# Side-chain swaps in a nanobody against a Bradyrhizobium GIY-YIG protein

The target is a GIY-YIG domain-containing protein from Bradyrhizobium: MRGEPKAVKAKFGQLIRSPMVQFPNAGERLDVPRLQGVYIIYDPKGRVAHVGRTVRGKRGLHQRLSNHMQGKSSFVAKALDGKGSVLRGRYKYRFIEIKGNRLRAFLEAFAIGQLCPDHIGDGALLSE

The starting binder is a 124-residue nanobody (VHH): QVQLVESGGGLVQAGGSLTLSCVASGRTSSLFAMGWFRQAPGKEREFVAAIILIVDITNYADSVKGRFTISRDDAKNTVYLQMNSLKPEETAVYYCAAARPGYYGMEEENADYWGQGTQVTVSS

Folding the sequences together gives this model.
């Protein structure tokens, strides 16, 4: 019997308990480690807007969240009309470090199913 | 399609304890969280405690931390609120609430289902 379902569930618990952090205002630095992980983005009303993971970027979570703010992501393109600056000072995020690629992918999938974010891979279907 | 029924309310002396229960029925597999709110006479309904059902992660209002404990019995679809060291100002109608997925926590605005409430009266 594989222990992966239990490990994923335990990491989801850690993700949900992780600190909620506001996206930085214009001119402020994004204070996120350059590690591999899984993250949740919330809108100003606390709705789960997006769940994502890092894949290949050297700067990990920092690069991934920076890309969102710069409008360089499917999430921002579809959910925010390309305007990544809307995140600043208004949206919040939380994250955990997950070093293993497989566990990150499973945790992302589990979190998407549990949290039902407005944006998923098919994006527009949940933005009503 | 989810019904919530509270029980366990009543009269208690200050410093005393009560346990509230909330039984969920219907399409309970759709629920992400359950919790408790309260409304004192003449005041807005306020958050008390919540539990995220899949992982049993709890959250409490600051005013009740250390005195109240939320828990559940998954087999009975029941959530409990153990209230210790009760104060007269905690006299209120206590409401069970439940939410589907989509929000980071339980707020009054995102709760999808509500019970009818149970009265808790704390006498001085």
């Amino acid at each position: 019997m594989r222990g992966e379902p239990k490990a994923v569930k335990a990491k989801f618990g850690q993700l949900i308990r992780s600190p909620m952090v506001q996206f930085p205002n214009a001119g402020e630095r994004l204070d996120v480690p350059r590690l591999q992980g899984v993250y949740i983005i919330y809108d100003p009303k606390g709705r789960v807007a997006h769940v994502g993971r890092t894949v290949r970027g050297k700067r990990g979570l920092h690069q991934r969240l920076s890309n969102h703010m710069q409008g360089k992501s499917s999430f921002v393109a579809k959910a925010l009309d390309g305007k990544g600056s809307v995140l600043r000072g208004r949206y919040k995020y939380r994250f955990i470090e997950i070093k293993g690629n497989r566990l990150r992918a499973f945790l992302e999938a589990f979190a998407i199913g549990q949290l039902c974010p407005d944006h998923i891979g098919d994006g527009a279907l949940l933005s009503e | 399609q989810v019904q919530l029924v509270e029980s366990g309310g009543g009269l208690v002396q200050a410093g005393g304890s009560l346990t509230l229960s909330c039984v969920a029925s219907g399409r309970t597999s759709s629920l992400f969280a359950m919790g408790w709110f309260r409304q004192a006479p003449g005041k807005e309904r306020e958050f008390v405690a919540a539990i995220i059902l899949i992982v049993d992660i709890t959250n409490y209002a600051d005013s009740v931390k250390g005195r109240f404990t939320i828990s559940r019995d998954d087999a009975k679809n029941t959530v409990y609120l153990q209230m210790n060291s009760l104060k007269p100002e905690e006299t209120a109608v206590y409401y069970c609430a439940a939410a589907r997925p989509g929000y980071y926590g339980m707020e009054e605005e995102n709760a999808d289902y509500w019970g009818q409430g149970t009265q808790v009266t704390v006498s001085s």

Residues are numbered sequentially along each chain, without an antibody numbering scheme. Every structure and outcome here comes from prediction rather than measurement.

The site on the target has a helical part, where the nonpolar F12, I16, F110 and L115 lie among K9, G13, R17 and Q114. Strands contribute Y42 and R94, and loops supply M20, C116 and the stretch from K45 to V48.

The starting nanobody cannot be placed on the target with confidence. It serves as the first working design, and each variant is built from the working design of the moment and compared with it.

## I54V, I57V and G105E

The modeled complex suggests that I54V and I57V in CDR2, together with G105E in CDR3, tighten binding to the target. This variant becomes the working design.

The nanobody now has a defined position. Its V54 rests against the target's F12 and Q114, and its V57 against the target's I16 and R17, while E105 finds no consistent partner. Valine keeps the branched, nonpolar character of isoleucine with one carbon fewer, which may let CDR2 sit more comfortably on the helical surface. Because the three swaps arrive together, none can be credited alone.

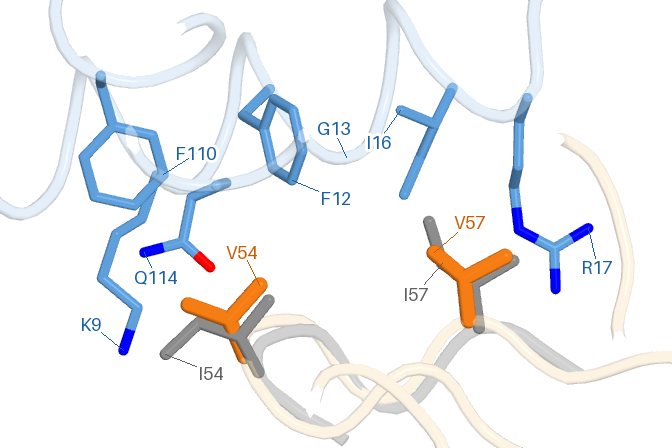
I54V and I57V near target residues F12, I16, R17 and Q114, with old side chains in gray, new ones in orange and the target's residues in blue. Dashes in these pictures mark polar contacts in a single prediction; the text goes by what most predictions agree on, which may be fewer bonds.

## G102W

The G102W variant's predicted binding falls far short of the working design's, so glycine stays.

G102, in CDR3, forms backbone-to-backbone hydrogen bonds with the target's V48 and L115. With tryptophan there, no reliable complex emerges. Such bonds require the two main chains to come close, and a large indole ring probably obstructs that approach.

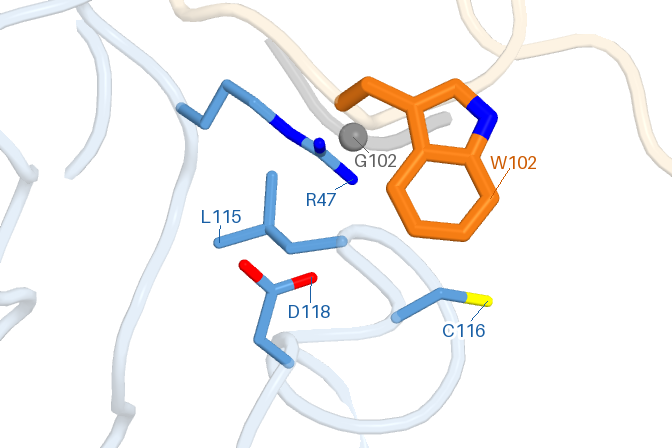
G102W with target residues R47, L115, C116 and D118.

## Y103S

When you put Y103S into the binder, predicted affinity for the target falls sharply. The swap is dropped.

The CDR3 tyrosine lies against the target's G46 and R47 and makes a hydrogen bond to R47, whereas the serine variant has no dependable placement. Serine keeps a hydroxyl, but it lacks both the reach of tyrosine and the flat ring that can lie along an arginine side chain. Either loss could matter here.

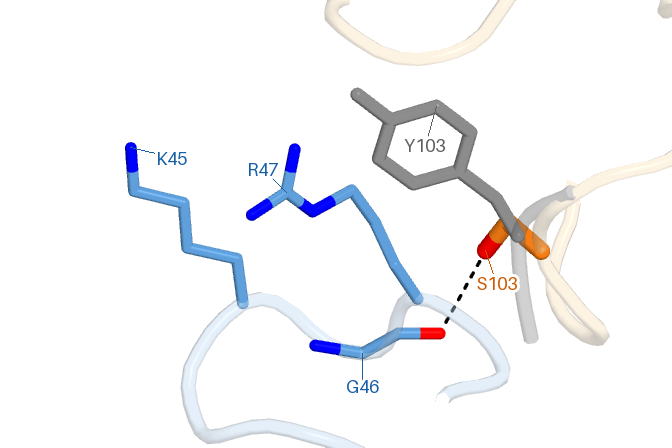
Y103S beside target residues K45, G46 and R47.

## F32S, P101L and Y104A

In the variant carrying F32S, P101L and Y104A, recognition of the target is predicted to be much poorer than in the working design. None of the three is kept.

Before the swaps, F32 in CDR1 contacts the target's Q114 and L115. In CDR3, P101 meets the target's L115 and C116, while Y104 touches its M20, Y42, G46 and R94 and shares a backbone hydrogen bond with G46. Afterward, the binding geometry is uncertain. Two aromatic rings and a loop-stiffening proline disappear at once, so you cannot tell which loss matters most.

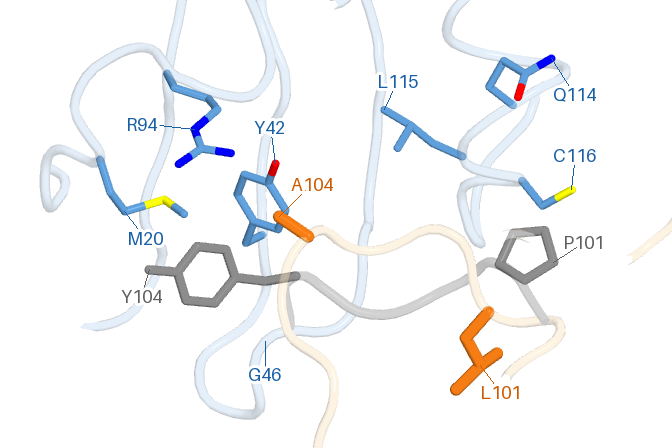
Y104A and P101L, with the variant laid onto the earlier design's pose, among target residues M20, Y42, R94, L115 and C116.

## Y103H

Modeling suggests that Y103H loosens binding relative to the working design, which keeps its tyrosine.

The tyrosine's contacts with the target's G46 and R47 again give way to an uncertain complex, although the penalty is smaller than with serine. One reading is that histidine's flat ring replaces part of the tyrosine surface but is too small or too polar to stand in fully.

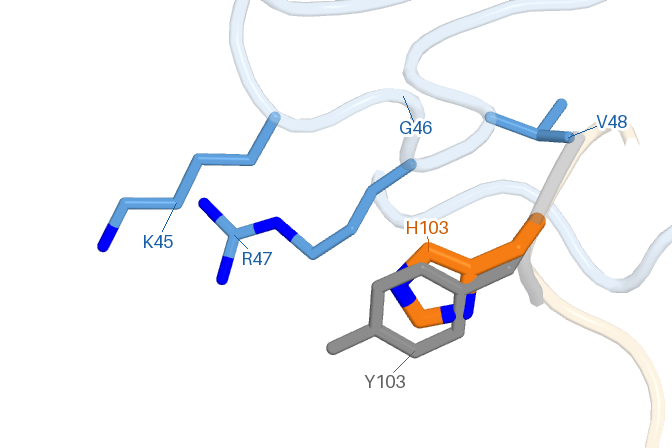
Y103H with target residues K45, G46, R47 and V48.

## V55F

The V55F variant's computed binding underperforms the working design by a wide margin, and valine remains.

V55, in CDR2, sits against the target's F12 and G13. A glycine in a helix leaves a shallow patch where a partner can come close to the backbone. Phenylalanine may be too bulky for that spacing, despite being hydrophobic, though this variant gives no trustworthy complex in which to check.

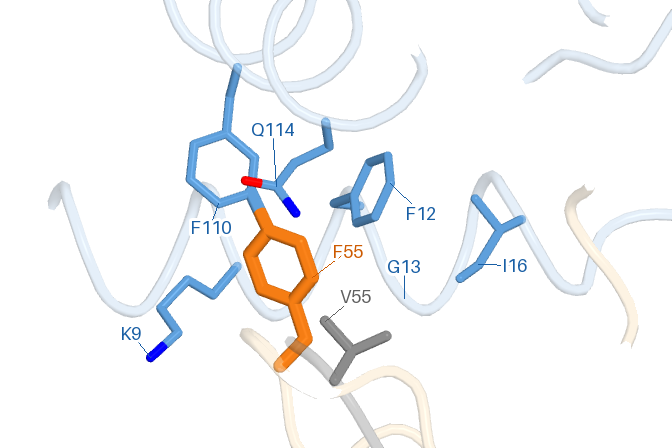
V55F near target residues K9, F12, G13 and I16.

## I52V

When you put I52V into the binder, predicted affinity rises, and the swap joins the working design.

Both isoleucine and valine at this CDR2 position touch the target's I16. The difference appears nearby, where the binder's V57 gains contact with the target's G13. Trimming one carbon seems to let the loop settle against the helix, which is a good reason to inspect the neighbors of any residue you change.

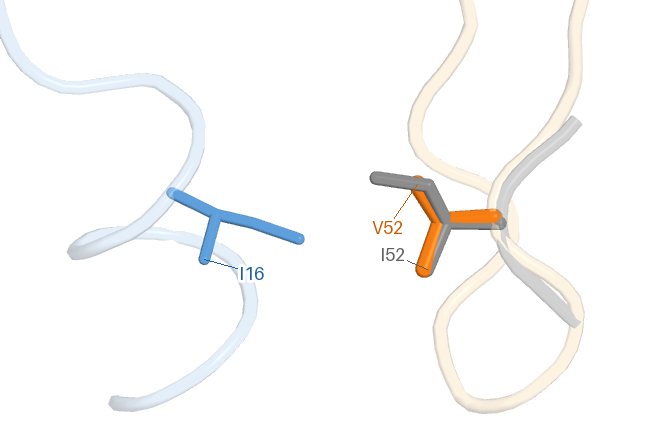
I52V next to target residue I16.

## V52I, V54I and V57S

In the variant combining V52I, V54I and V57S, modeled recognition of the target is poorer than in the working design. All three valines stay.

The binder's I52 still meets the target's I16. Its I54 retains the target's F12 and Q114 and adds packing and a backbone hydrogen bond with K9. However, S57 only grazes the target's I16 and R17, where valine covered both along with G13, and the binder's V55 loses contact with F12.

The lost nonpolar packing plausibly outweighs the gains at K9. Serine cannot take all the blame, since this variant also undoes the favorable I52V swap.

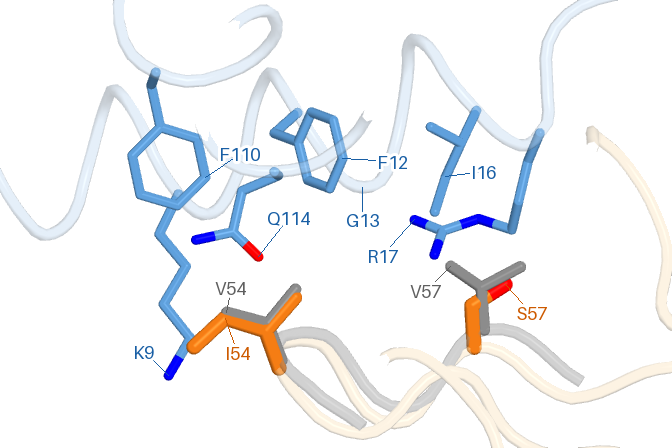
V54I and V57S with target residues K9, F12, G13, I16, R17 and Q114.

## F32L

The prediction for F32L is that it greatly loosens binding to the target, so the working design is unchanged.

The CDR1 phenylalanine leans on the target's Q114 and L115, and with leucine the nanobody finds no convincing position. Both side chains are hydrophobic, which suggests that the size and flat shape of the ring are what count.

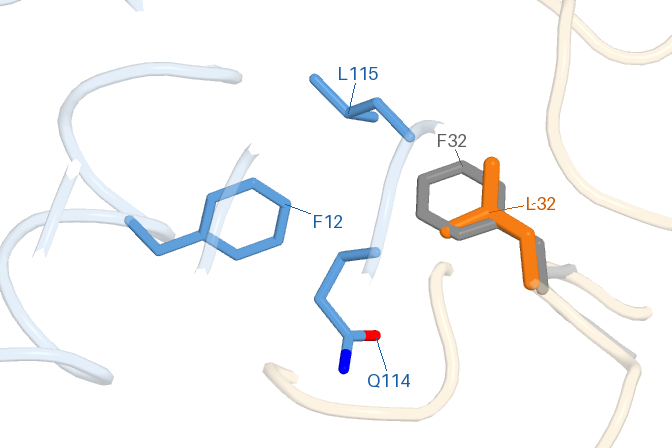
F32L beside target residues F12, Q114 and L115.

## F32V, G102A and Y103W

With F32V, G102A and Y103W together, predicted binding lags far behind that of the working design. The variant is set aside.

The swaps disturb F32's packing on the target's Q114 and L115, G102's backbone bonds to its V48 and L115, or Y103's contact with its R47, or perhaps all three; the new complex is too uncertain to say. Each position has already proved sensitive to a different single swap, but these particular replacements cannot be judged separately.

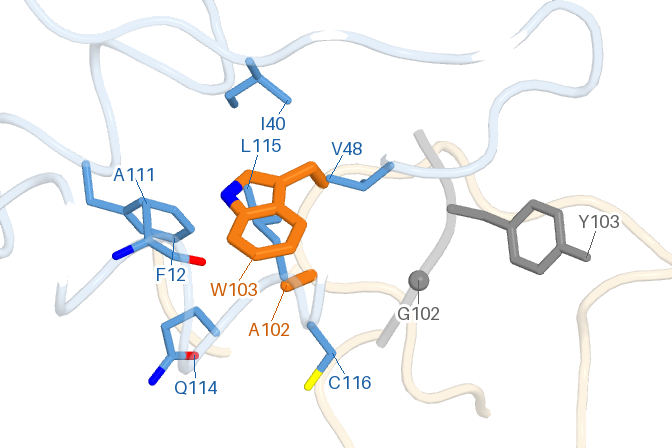
Y103W and G102A, with the variant laid onto the earlier design's pose, near target residues F12, V48, Q114, L115 and C116.

## V52L

When you put V52L into the binder, expected affinity drops steeply. Valine is retained.

Valine contacts the target's I16, while the leucine variant cannot be docked with any certainty. Isoleucine, which has the same atoms as leucine, does support a defined complex, so shape is the likely issue. Valine and isoleucine branch at the first side-chain carbon, whereas leucine branches one carbon farther out and may put its bulk where there is no room.

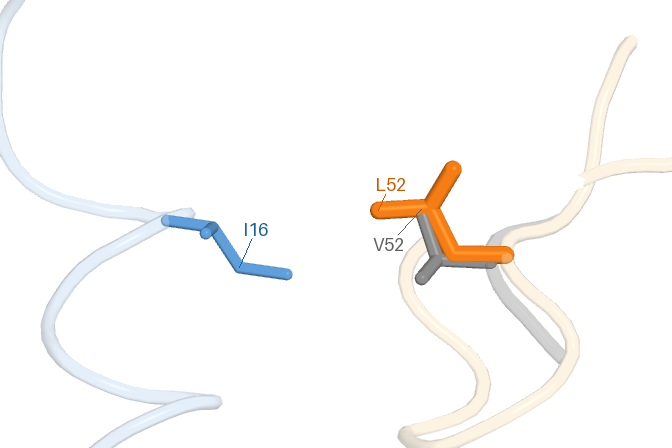
V52L next to target residue I16.

## V57D, P101V and Y104L

In the variant with V57D, P101V and Y104L, computed recognition is far poorer than in the working design, and no swap carries forward.

In the working design, V57 covers the target's G13, I16 and R17, P101 meets its L115 and C116, and Y104 spans its M20, Y42, G46 and R94. The variant has no reliable arrangement to compare. Burying aspartate's charge against I16 could be costly, even with R17 nearby, and losing proline could relax CDR3, but the individual effects remain unresolved.

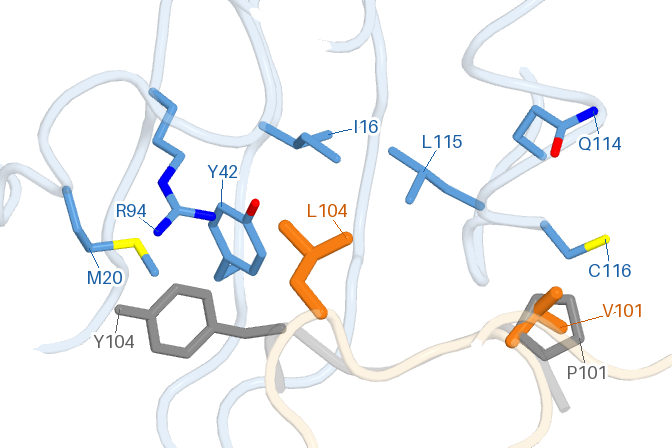
Y104L and P101V among target residues I16, M20, Y42, R94, L115 and C116.

## Y104V

The modeled complex suggests that Y104V greatly tightens binding to the target. This variant becomes the working design.

Tyrosine touches the target's M20, Y42, G46 and R94 and has a backbone hydrogen bond with G46. Valine keeps only Y42 from that set and picks up the target's I16. Elsewhere, the binder's F32 gains the target's F12, its V55 gains K9, and its G102 forms a backbone hydrogen bond to R47.

With new contacts in all three CDRs, it seems that a compact side chain lets the whole nanobody seat better. A residue with many contacts can still be worth replacing, and the earlier alanine and leucine swaps, each mixed with other changes, could not settle what this position prefers.

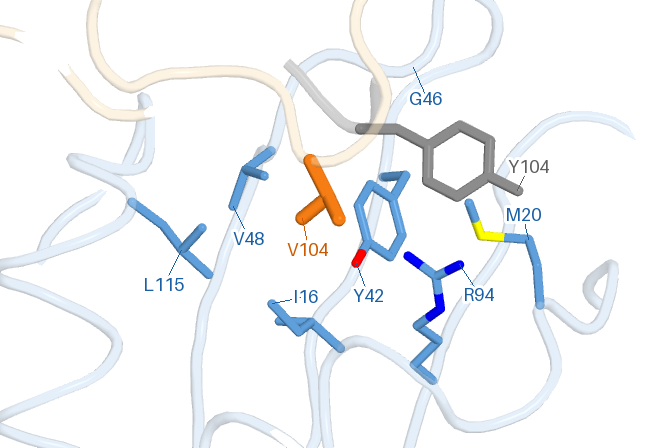
Y104V with target residues I16, M20, Y42, G46 and R94.

## E105W

The E105W variant's predicted binding underperforms the working design, so glutamate stays.

Although it had no consistent partner when introduced, E105 in CDR3 now forms a salt bridge with the target's R94. Tryptophan only brushes the target's I16 and R94. The swap appears to give up a charge pair for very little packing.

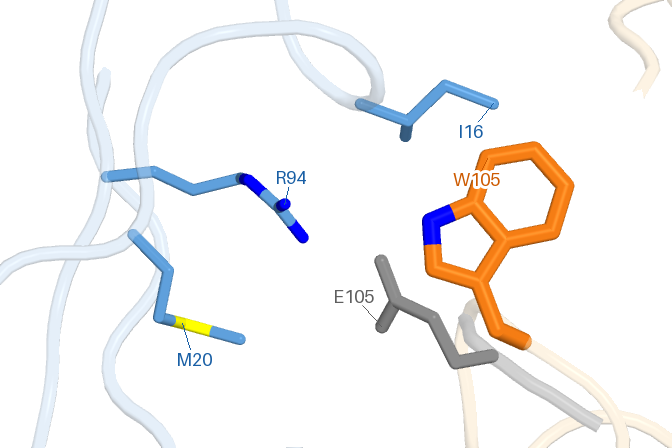
E105W near target residues I16, M20 and R94.

## V57R

When you put V57R into the binder, modeled affinity falls, and the swap is not kept.

Arginine still lies against the target's I16 and R17 and adds a hydrogen bond to the I16 backbone. The binder's V55 also gains a backbone hydrogen bond to R17. However, position 57 loses contact with the target's G13, and its new positive charge sits close to the target's R94. Repulsion and a poorer fit probably cost more than the hydrogen bonds return.

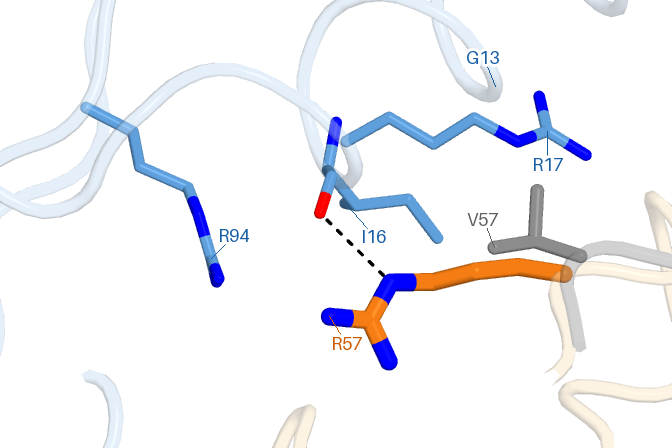
V57R with target residues G13, I16, R17 and R94.

## F32L again

In the F32L variant of the current working design, predicted recognition of the target is poorer. Phenylalanine stays.

This time the complex is defined well enough to show what changes. Phenylalanine reaches the target's F12, Q114 and L115, while leucine reaches only L115. The binder's V104 gains contact with L115, but its G102 loses the hydrogen bond to the target's R47. The penalty is smaller than before, perhaps because the interface with V104 can better absorb a local loss.

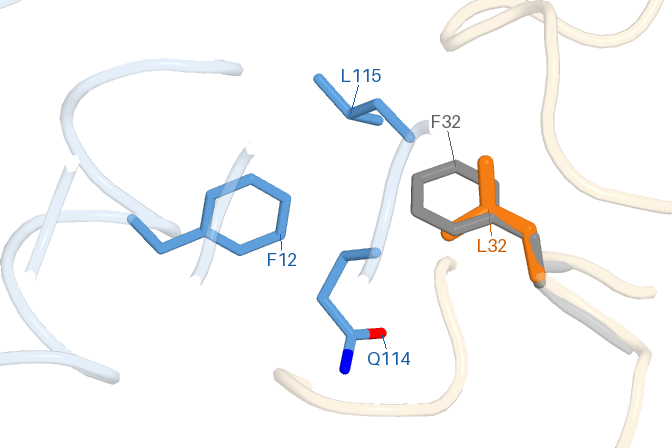
F32L among target residues F12, Q114 and L115.

## G102L

The modeled complex suggests that G102L loosens binding severely, and the working design keeps glycine.

Leucine preserves the backbone bonds with the target's V48 and L115 but loses the one to R47. That alone does not obviously explain so large a drop. Crowding or backbone strain may contribute, since glycine fits spaces and adopts angles that other residues cannot. This would also agree with the tryptophan result and with the mixed variant containing alanine.

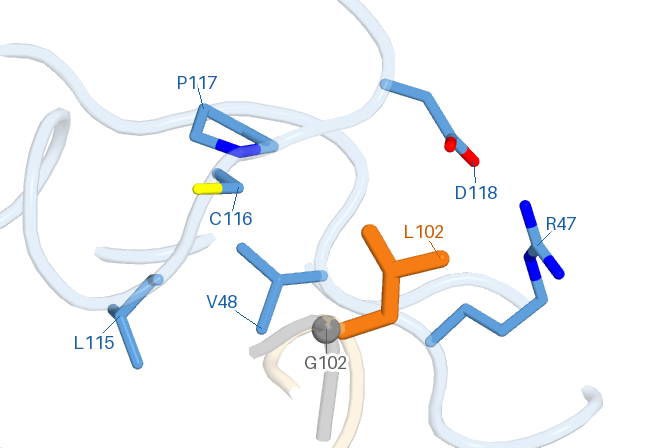
G102L with target residues R47, V48, L115 and C116.

## The resulting design

The best design overall carries I52V, I54V, I57V, Y104V and G105E. It has a confidently modeled interface and is predicted to bind far better than the starting nanobody.

Its sequence is: QVQLVESGGGLVQAGGSLTLSCVASGRTSSLFAMGWFRQAPGKEREFVAAIVLVVDVTNYADSVKGRFTISRDDAKNTVYLQMNSLKPEETAVYYCAAARPGYVEMEEENADYWGQGTQVTVSS

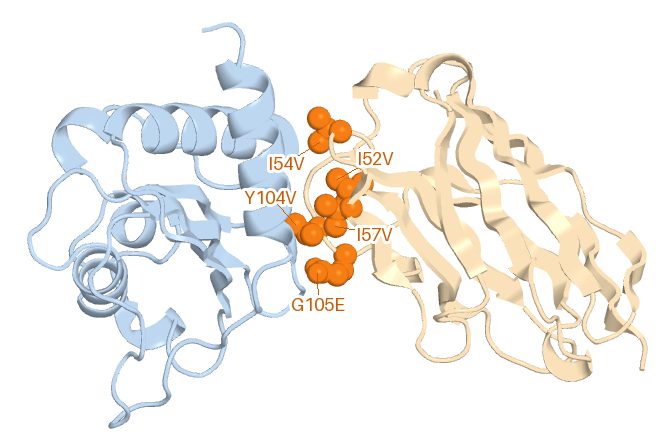
The whole final complex, with the target in pale blue, the binder in pale orange and the side chains that differ from the start as orange spheres.

## What this target wants from a binder

Against the target's helical surface, the predictions favor compact, branched, nonpolar side chains in CDR2. Valines at binder positions 52, 54, 55 and 57 together cover the target's K9, F12, G13, I16, R17 and Q114. Single swaps support valine at 52, 55 and 57, while position 54 changes only in combination. In CDR1, the favored residue at 32 is phenylalanine, whose ring spans the target's F12, Q114 and L115.

In CDR3, the predictions favor glycine at 102 for backbone bonds to the target's R47, V48 and L115, and tyrosine at 103 to lie along its G46 and R47. They prefer a small nonpolar valine at 104, against the target's I16 and Y42, and glutamate at 105, opposite its R94. The binder's P101 contacts the target's L115 and C116 and is reasonable to keep, though it is never tested alone.

The predictions argue against added bulk at binder positions 52, 55 and 102, against smaller replacements for the rings at 32 and 103, against a positive charge at 57, and against trading the salt bridge at 105 for a large aromatic. On this surface they reward a close fit across all three loops more than extra contacts at any one residue.